Questions for a Minibinder Against a Rotaria Peptidase

The target is a Peptidase M14 domain-containing protein from Rotaria, and the binder is a 63-residue minibinder.

Target sequence: MLMDRLWRRTRSKTSVPFCYGADPNRNWDYHWCERGASSDPCSDLFCGEKAFSEIEIAQVAKFIASQRDTIVNYINFHAYSQMWMSPWGYTTMRPAQFKLQDDGSIQAINALTAVHSTKYLHGSIAQTIYLSSGSTADWAYGIANITFSYGVELRDTGMCI

Starting binder sequence: MFEFLGLSEELKAVLEENLSDEEKRFLRSISFIVESGLGSDEDRRKAAEALKGMAPFRERRRQ

This is the structural model for those sequences.
């Protein structure tokens, strides 16, 4: 049951009583726990006790790495905004392949807006929403070499995480 | 059963209903898709339409 739970905090014990889990989108071993993540176990942005401390995340990462010769496209769908974003989240710098990635974002948005009449933003994670480190999209691109790596928000404004 | 890893049963059902067999085969061959709580079938239909738009792009890139 890996799918719709990647967004919710995990349930592992931390060094602080009554503060459980880590943010699964801050736990990945690529620029782990830099800017845009928290080392405070009670924070909603807690990066975990160490990179891949959360077994659910470590298992997903292992699977992605085992399929890296096949997977070209990694898409992480979220519900709380209207954005189609690509790396990087850990820095405001853009990857060398940013234009290729952003062209993919534009193609997806064009198909979406032809049917749904909702305007979507696109760009890098850090320049479109905020700095975030240890994220799935950055790791899938930077470590697993999946070129078309995306974090996607589909719904009206709500809580952005 | 739509066999992308990382998807809820609700999203799998929407993709099955809204993508052609060719689109599903192509996306299954090169994509890893995860979902972090799409709360409505409307949002799931948006995901389906976006994936349809990406299929031709990725097919050309795959060459």
């Amino acid at each position: 049951m890996l799918m719709d739970r990647l967004w919710r905090r995990t349930r592992s014990k931390t060094s602080v009583p009554f503060c459980y889990g880590a943010d699964p989108n801050r736990n990945w071993d690529y620029h782990w726990c830099e800017r845009g993540a928290s080392s405070d176990p009670c924070s909603d942005l807690f990066c975990g006790e160490k990179a891949f401390s959360e077994i659910e995340i470590a298992q997903v990462a292992k699977f992605i790495a085992s399929q890296r010769d096949t997977i070209v496209n990694y898409i992480n769908f979220h519900a709380y905004s209207q954005m189609w974003m690509s790396p990087w989240g850990y820095t405001t710098m853009r990857p060398a392949q940013f234009k290729l990635q952003d062209d993919g974002s534009i193609q997806a948005i064009n198909a979406l807006t032809a049917v749904h009449s909702t305007k979507y933003l696109h760009g890098s994670i850090a320049q479109t929403i905020y700095l975030s480190s240890g994220s799935t999209a950055d790791w899938a691109y930077g470590i697993a070499n999946i070129t078309f790596s995306y974090g996607v928000e589909l719904r009206d404004t709500g809580m952005c995480i | 059963m739509f066999e992308f890893l990382g998807l809820s049963e609700e999203l799998k059902a929407v993709l099955e209903e809204n993508l052609s067999d060719e689109e599903k085969r192509f996306l299954r061959s090169i994509s890893f898709i995860v979902e972090s709580g799409l709360g409505s079938d409307e949002d799931r239909r948006k995901a389906a339409e976006a994936l349809k738009g990406m299929a031709p792009f990725r097919e050309r890139r795959r060459q």

Every structure and every binding outcome here is computed by a model, not measured in an experiment.

1. What's the verdict on V34E + L51Y + F57S, one swap in a loop and two in helix 3? Unfavourable, with weaker predicted binding, so the starting design remains the parent. In the parent, the binder's Val34 touches target Leu6 and Asn76 and pairs by backbone with Ile75 and Phe77. Leu51 rests on target Phe77, and Phe57 covers Gly104, Gln107 and Phe148. The mutant's modelled placement is too uncertain for its new contacts to be read. One plausible factor is that serine is too small and polar to replace phenylalanine's greasy ring.

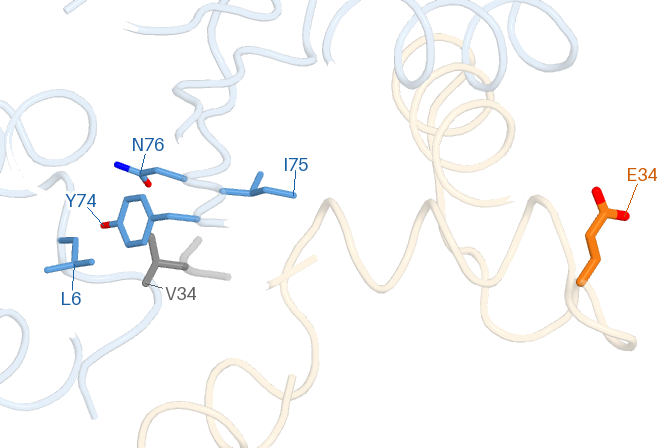
V34E in close-up, old side chain gray and new one orange, near target residues Leu6, Tyr74, Ile75 and Asn76 in blue. The close-ups each come from a single predicted structure, whose polar contacts are dashed; some don't hold up in repeat predictions, and the text doesn't count them.

2. Could you describe how V34D + A47I + R58L fares against the parent? It is predicted to fare far better, and all three swaps are carried forward. In the loop, Asp34 keeps the backbone pairing with target Ile75 and Phe77 and adds hydrogen bonds to Tyr74 and Asn76. In helix 3, Ile47 still covers Phe77 and now reaches Leu154. Leu58 gives up arginine's hydrogen bond to Asn73 but gains Phe148. Probably the added polar bonds and greasy contacts help together; nothing here separates them.

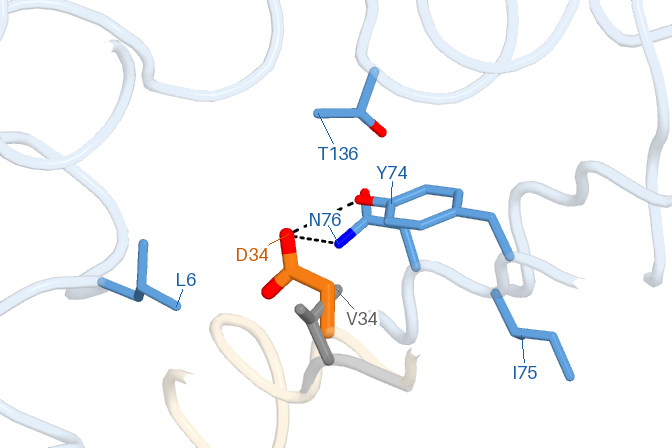
V34D in close-up, near target residues Leu6, Tyr74, Ile75, Asn76 and Thr136.

3. What verdict would you give E42K + A50G + L51V, all in helix 3? Unfavourable; predicted binding goes down, and the parent stands. Residue 42 has no lasting contact with the target before or after. Ala50 sits against target Trp84, Ala108 and Leu112, whereas Gly50 only grazes them. Residue 51 makes slight contact either way. The pose also moves, and the binder's Ile33 loses Phe77. Glycine has no side chain to offer, which may account for part of the loss.

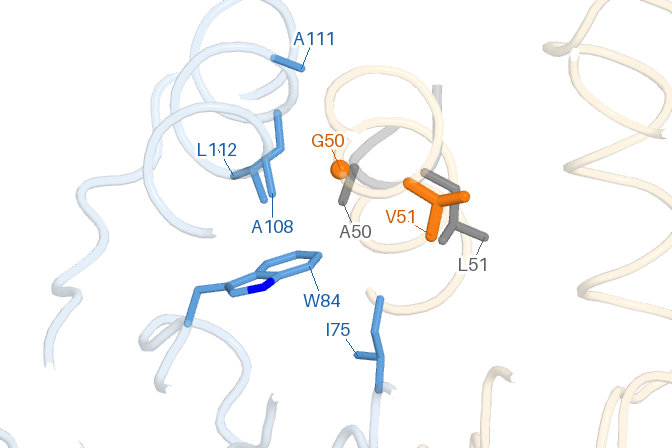
A50G and L51V in close-up, near target residues Ile75, Trp84, Ala108, Ala111 and Leu112.

4. What's the verdict on L5M + E35I + D43Y, in the first strand, a loop and helix 3? Unfavourable, with far weaker predicted binding; the parent is unchanged. Yet look at the contacts. Met5 keeps target Val60 but loses Phe63. Ile35 settles on Phe77, which Glu35 only brushed. Tyr43 touches Ala79, Leu154, Arg155 and Asp156, with side-chain hydrogen bonds to Asp156 and to the backbone of Arg155 and Asp156. That is more contact, not less, so the contacts don't explain so large a drop.

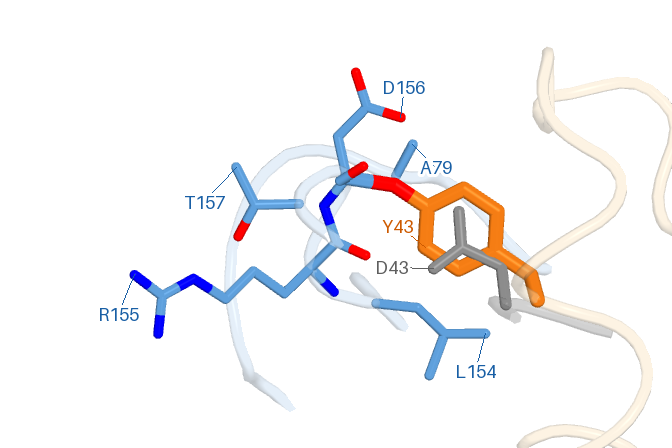
D43Y in close-up, near target residues Ala79, Leu154, Arg155, Asp156 and Thr157.

5. Could you describe how I33K + D34E + S36N, a run along the second strand and its loop, compares with the parent? It is predicted to fare far worse, and the parent holds. Ile33 covers target Phe77; Lys33 lies against Asn76 instead, though its backbone pairs with Ile75 and Phe77. Glu34 loses Asp34's hydrogen bonds to Tyr74 and Asn76, and Asn36 has no steady contact. As the pose shifts, the binder's Ile30 stops pairing with Val72 and Asn73. A charged lysine is likely a poor stand-in for a greasy isoleucine beside phenylalanine.

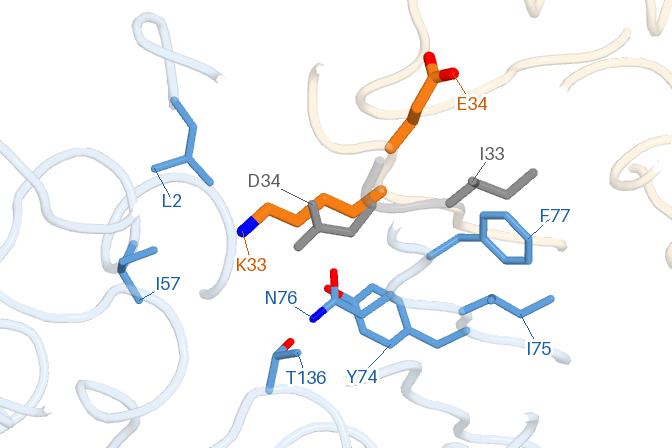
I33K and D34E in close-up, near target residues Leu2, Ile57, Tyr74, Ile75, Asn76, Phe77 and Thr136.

6. What verdict would you give G37Y + D43E + F57Q, one loop swap and two in helix 3? Unfavourable; predicted binding goes down by a large step, and the parent remains. Tyr37 gains target Arg8 and His78, and Glu43 forms a salt bridge with Arg155. Phe57, however, had covered Asp103, Gly104, Gln107 and Phe148; Gln57 keeps only Phe148 and adds a hydrogen bond to the backbone of Leu100. Trading an aromatic ring for a polar chain may cost more than the new contacts return.

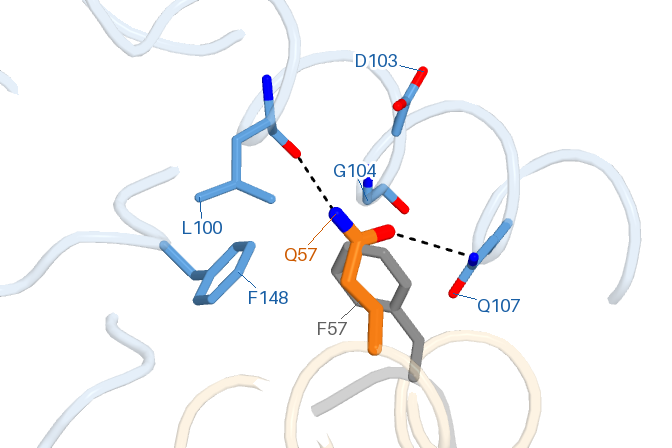
F57Q in close-up, near target residues Leu100, Asp103, Gly104, Gln107 and Phe148.

7. What's the verdict on I30V + A50E + F57M, in the second strand and helix 3? Unfavourable, with far weaker predicted binding, and the parent is kept. In the parent, Ile30 pairs by backbone with target Val72 and Asn73, Ala50 nestles by Trp84, Ala108 and Leu112, and Phe57 covers the Gly104 and Phe148 area. The model can't place this mutant reliably, so its own contacts stay unknown. A charged glutamate among those largely greasy neighbours of residue 50 is a reasonable suspect, but only a suspect.

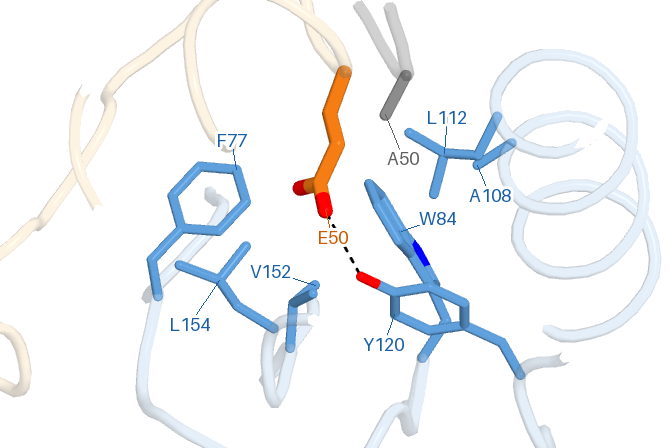
A50E in close-up, near target residues Phe77, Trp84, Ala108, Leu112, Tyr120, Val152 and Leu154.

8. Could you describe how I30Y + F32N + G37I, two strand swaps and one in the loop, fares against the parent? It is predicted to fare far worse, so the parent stays. Tyr30 reaches target Val60 and Tyr74 but loses the backbone pairing with Val72 and Asn73. Phe32 had filled a patch of Val60, Phe63, Ile64, Ile71 and Tyr74; Asn32 leaves it. Ile37 gains Ala79 and a backbone hydrogen bond to Arg155. The pose shifts too. Small, polar asparagine probably can't replace phenylalanine's greasy surface.

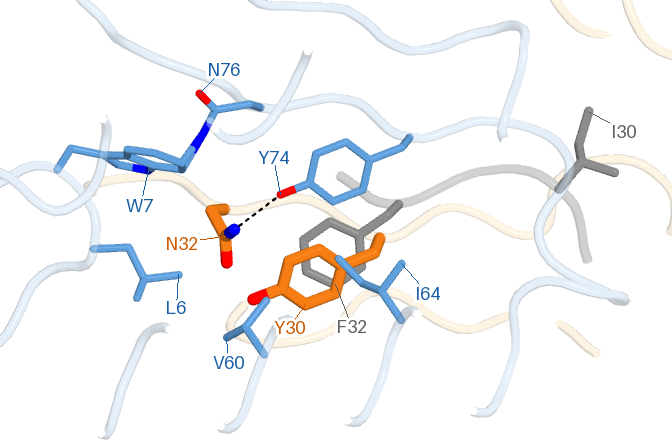
F32N and I30Y, with the old binder laid onto the new pose, near target residues Leu6, Trp7, Val60, Ile64, Tyr74 and Asn76.

9. What verdict would you give F32V + D34E + P56A, in the strand, loop and helix 3? Neutral; predicted binding is about flat, and the parent is retained. This should surprise you. Val32 leaves the patch around target Val60 and Phe63, Glu34 drops the hydrogen bonds to Tyr74 and Asn76, and Ala56 merely grazes Gln107. The pose shifts, though, and the binder's Arg28 gains Val72, Lys46 bonds to Thr118, and Met54 meets Gly104. Perhaps these gains offset the losses.

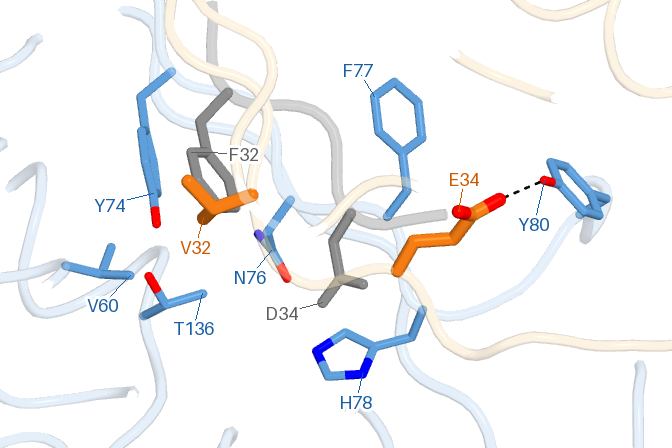
F32V and D34E, with the old binder laid onto the new pose, near target residues Val60, Tyr74, Asn76, Phe77, His78, Tyr80 and Thr136.

10. What's the verdict on E3A + F32H + F57W, in the first strand, second strand and helix 3? Unfavourable, with weaker predicted binding; the parent is unchanged. Ala3 lets go of target Phe63. His32 keeps Val60 and Tyr74 but loses Phe63, Ile64, Ile71 and its backbone pairing, while Ile30 also loses its pairing nearby. Trp57 keeps all of Phe57's contacts and adds Leu100. The visible losses therefore lie at the strands, perhaps partly because histidine is more polar than phenylalanine.

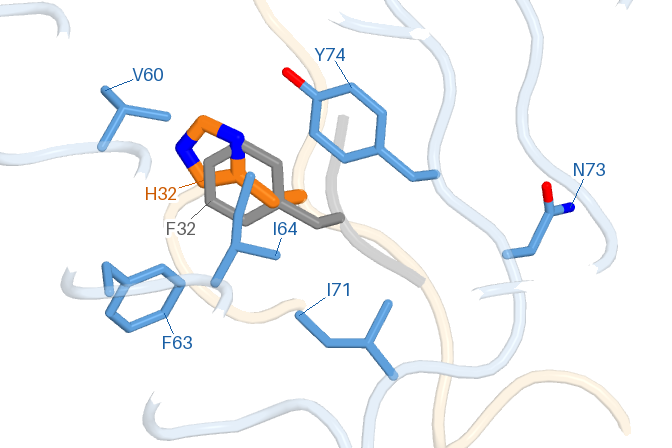
F32H in close-up, near target residues Val60, Phe63, Ile64, Ile71, Asn73 and Tyr74.

11. Could you describe how D34G + I47V + L58F, one loop swap and two in helix 3, compares with the parent? It is predicted to fare about equally, and the parent is kept. Gly34 loses the side-chain bonds to target Tyr74 and Asn76 but holds the backbone pairing with Ile75 and Phe77. Val47 keeps Phe77 and loses Leu154. Phe58 still covers Asn73 and Phe148. The helix swaps replace one greasy side chain with another, which may be why they are tolerated.

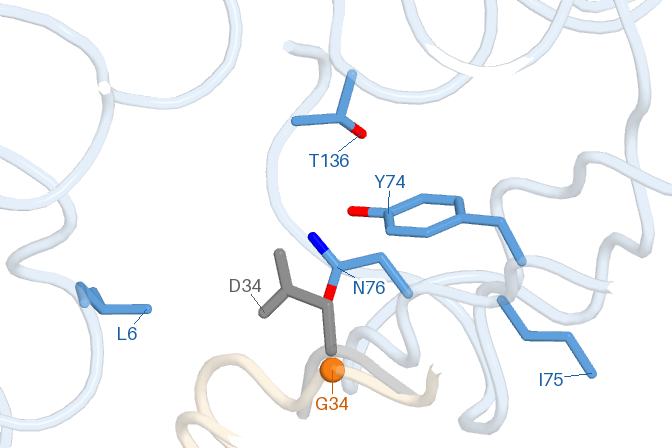
D34G in close-up, near target residues Leu6, Tyr74, Ile75, Asn76 and Thr136.

12. What verdict would you give S31I + F32Y + L38F, two strand swaps and one in the loop? Favourable; predicted binding goes up, and all three join the parent. Ser31 had bonded to target Asn73; Ile31 covers Ile75 and Phe77 instead. Tyr32 keeps Val60 and Tyr74, and its backbone bonds with Ile75, Asn76 and Phe77. Phe38 adds Ala79 and Leu154 to Phe77 and His78. The pose shifts, and Arg28 takes over the pairing with Val72. The larger greasy surfaces at 31 and 38 plausibly contribute.

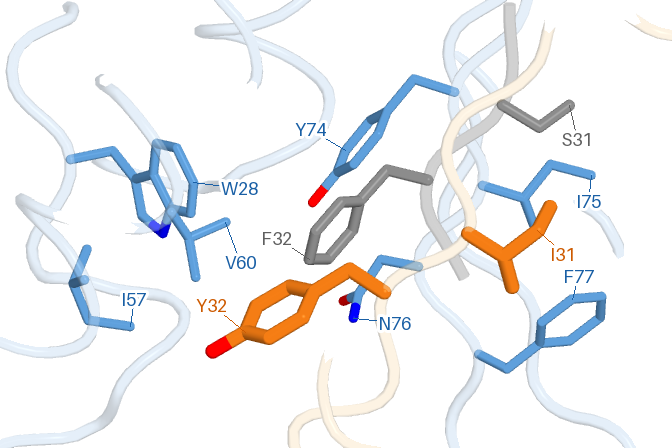
F32Y and S31I, with the old binder laid onto the new pose, near target residues Trp28, Ile57, Val60, Tyr74, Ile75, Asn76 and Phe77.

13. What's the verdict on L5P + I30V + A50M, in both strands and helix 3? Unfavourable, with weaker predicted binding; the parent stays. Pro5 loses target Phe63, although the neighbouring Phe4 picks it up. Val30 keeps its backbone pairing with Asn73 and Ile75 but no longer reaches Ile64 and Gln67, as expected of a shorter side chain. Met50 actually gains Ala108 and Tyr120 beside Trp84 and Leu112. Bigger isn't automatically better here.

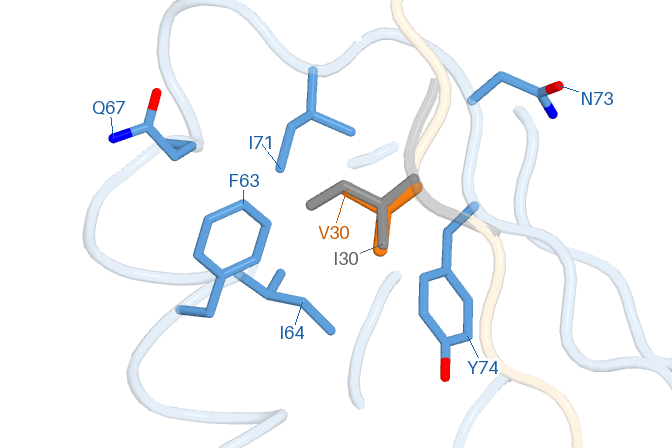
I30V in close-up, near target residues Phe63, Ile64, Gln67, Ile71, Asn73 and Tyr74.

14. Could you describe how L5I + R28P + D43I, in the first strand, a loop and helix 3, fares against the parent? It is predicted to fare far worse, and the parent holds. Ile5 still touches target Phe63. Arg28 had paired by backbone with Val72 and Asn73; Pro28 has no steady contact. Ile43 swaps the salt bridge with Arg155 for contact with Leu154, Arg155 and Asp156. The pose shifts as well. Proline lacks the backbone N-H that strand pairing commonly uses, a likely handicap at 28.

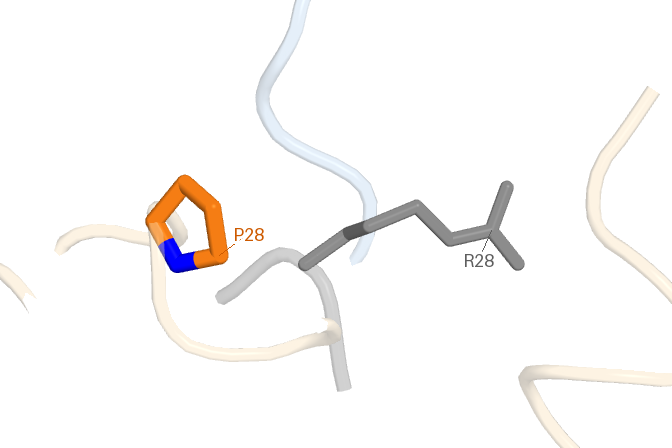
R28P, with the old binder laid onto the new pose and no target residue close enough to be drawn.

15. What verdict would you give I33E + A50K + R61K, in the strand, helix 3 and the loop after it? Unfavourable; predicted binding goes down sharply, and the parent remains. There, Ile33 grazes target Asn76 and Phe77, Ala50 sits by Trp84 and Leu112, and Arg61 covers Leu100 and Phe148. The mutant's modelled position is too unsure to show what replaces these. Placing lysine's charge beside tryptophan and leucine may hurt.

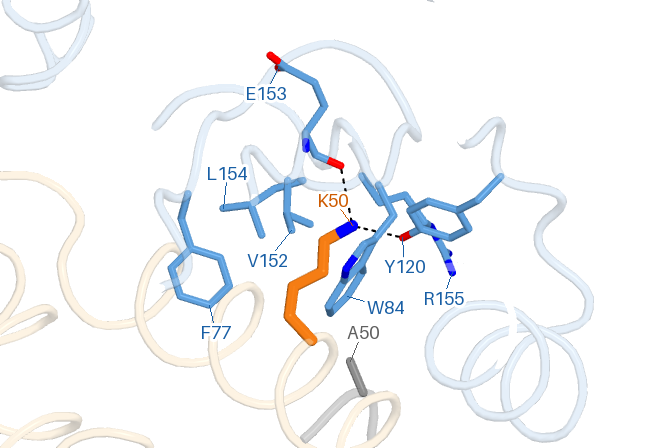
A50K in close-up, near target residues Phe77, Trp84, Tyr120, Val152, Glu153, Leu154 and Arg155.

16. What's the verdict on R28F + I30E + G37E, in the second strand and the loops either side? Unfavourable, with far weaker predicted binding; the parent is unchanged. Phe28 loses the backbone pairing with target Val72 and Asn73. Glu30 takes up that pairing but abandons Phe63, Ile64, Gln67, Ile71 and Tyr74. Glu37 gains a salt bridge with Arg8 and a hydrogen bond to His78, which evidently doesn't compensate. A charged glutamate is probably ill suited to Ile30's greasy surroundings.

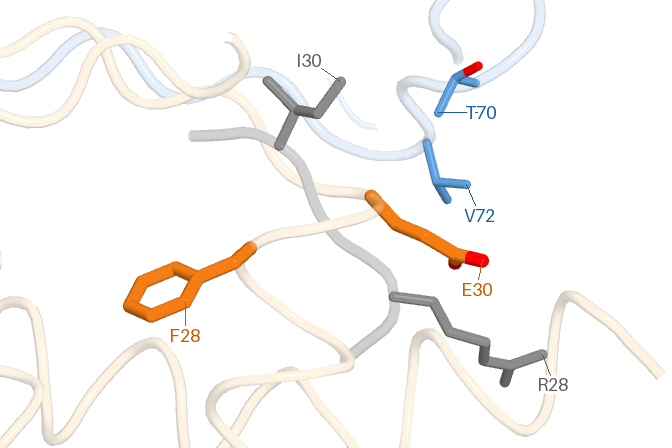
I30E and R28F, with the old binder laid onto the new pose, near target residues Thr70 and Val72.

So which design leads? The twelfth mutant, carrying V34D + A47I + R58L + S31I + F32Y + L38F, is predicted to bind far better than the start.

Leading binder sequence: MFEFLGLSEELKAVLEENLSDEEKRFLRSIIYIDESGFGSDEDRRKIAEALKGMAPFLERRRQ

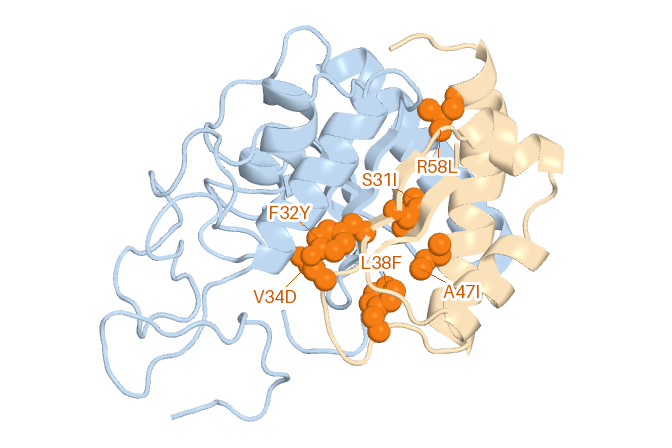
The whole complex, target pale blue and binder pale orange, with side chains changed from the start shown as orange spheres.

What, then, does this target want from a binder? The predictions favor a strand, binder residues 28 to 34, paired with the target's 72 to 77 stretch. Isoleucine suits position 30: valine, tyrosine and glutamate all appear in losing mutants. Tyrosine at 32 comes with a gain, valine with no change, and asparagine and histidine with losses. Greasy side chains at 31, 38, 47 and 58 accompany the gains.

On helix 3, keep alanine at 50, beside target Trp84, and phenylalanine at 57, near Gly104 and Phe148. Every replacement tried at either lost, including ones that kept or added contacts. Keep Asp43 near target Arg155 too; even glutamate, with its salt bridge, came in a far weaker mutant.

Avoid charge at 30, 33 and 50, proline at 28, and replacements for Gly37. Asp34 looks helpful but perhaps not essential, since glycine and glutamate there each appear in a neutral mutant. Because swaps always came in threes, treat each of these lessons as a lead, not a proof.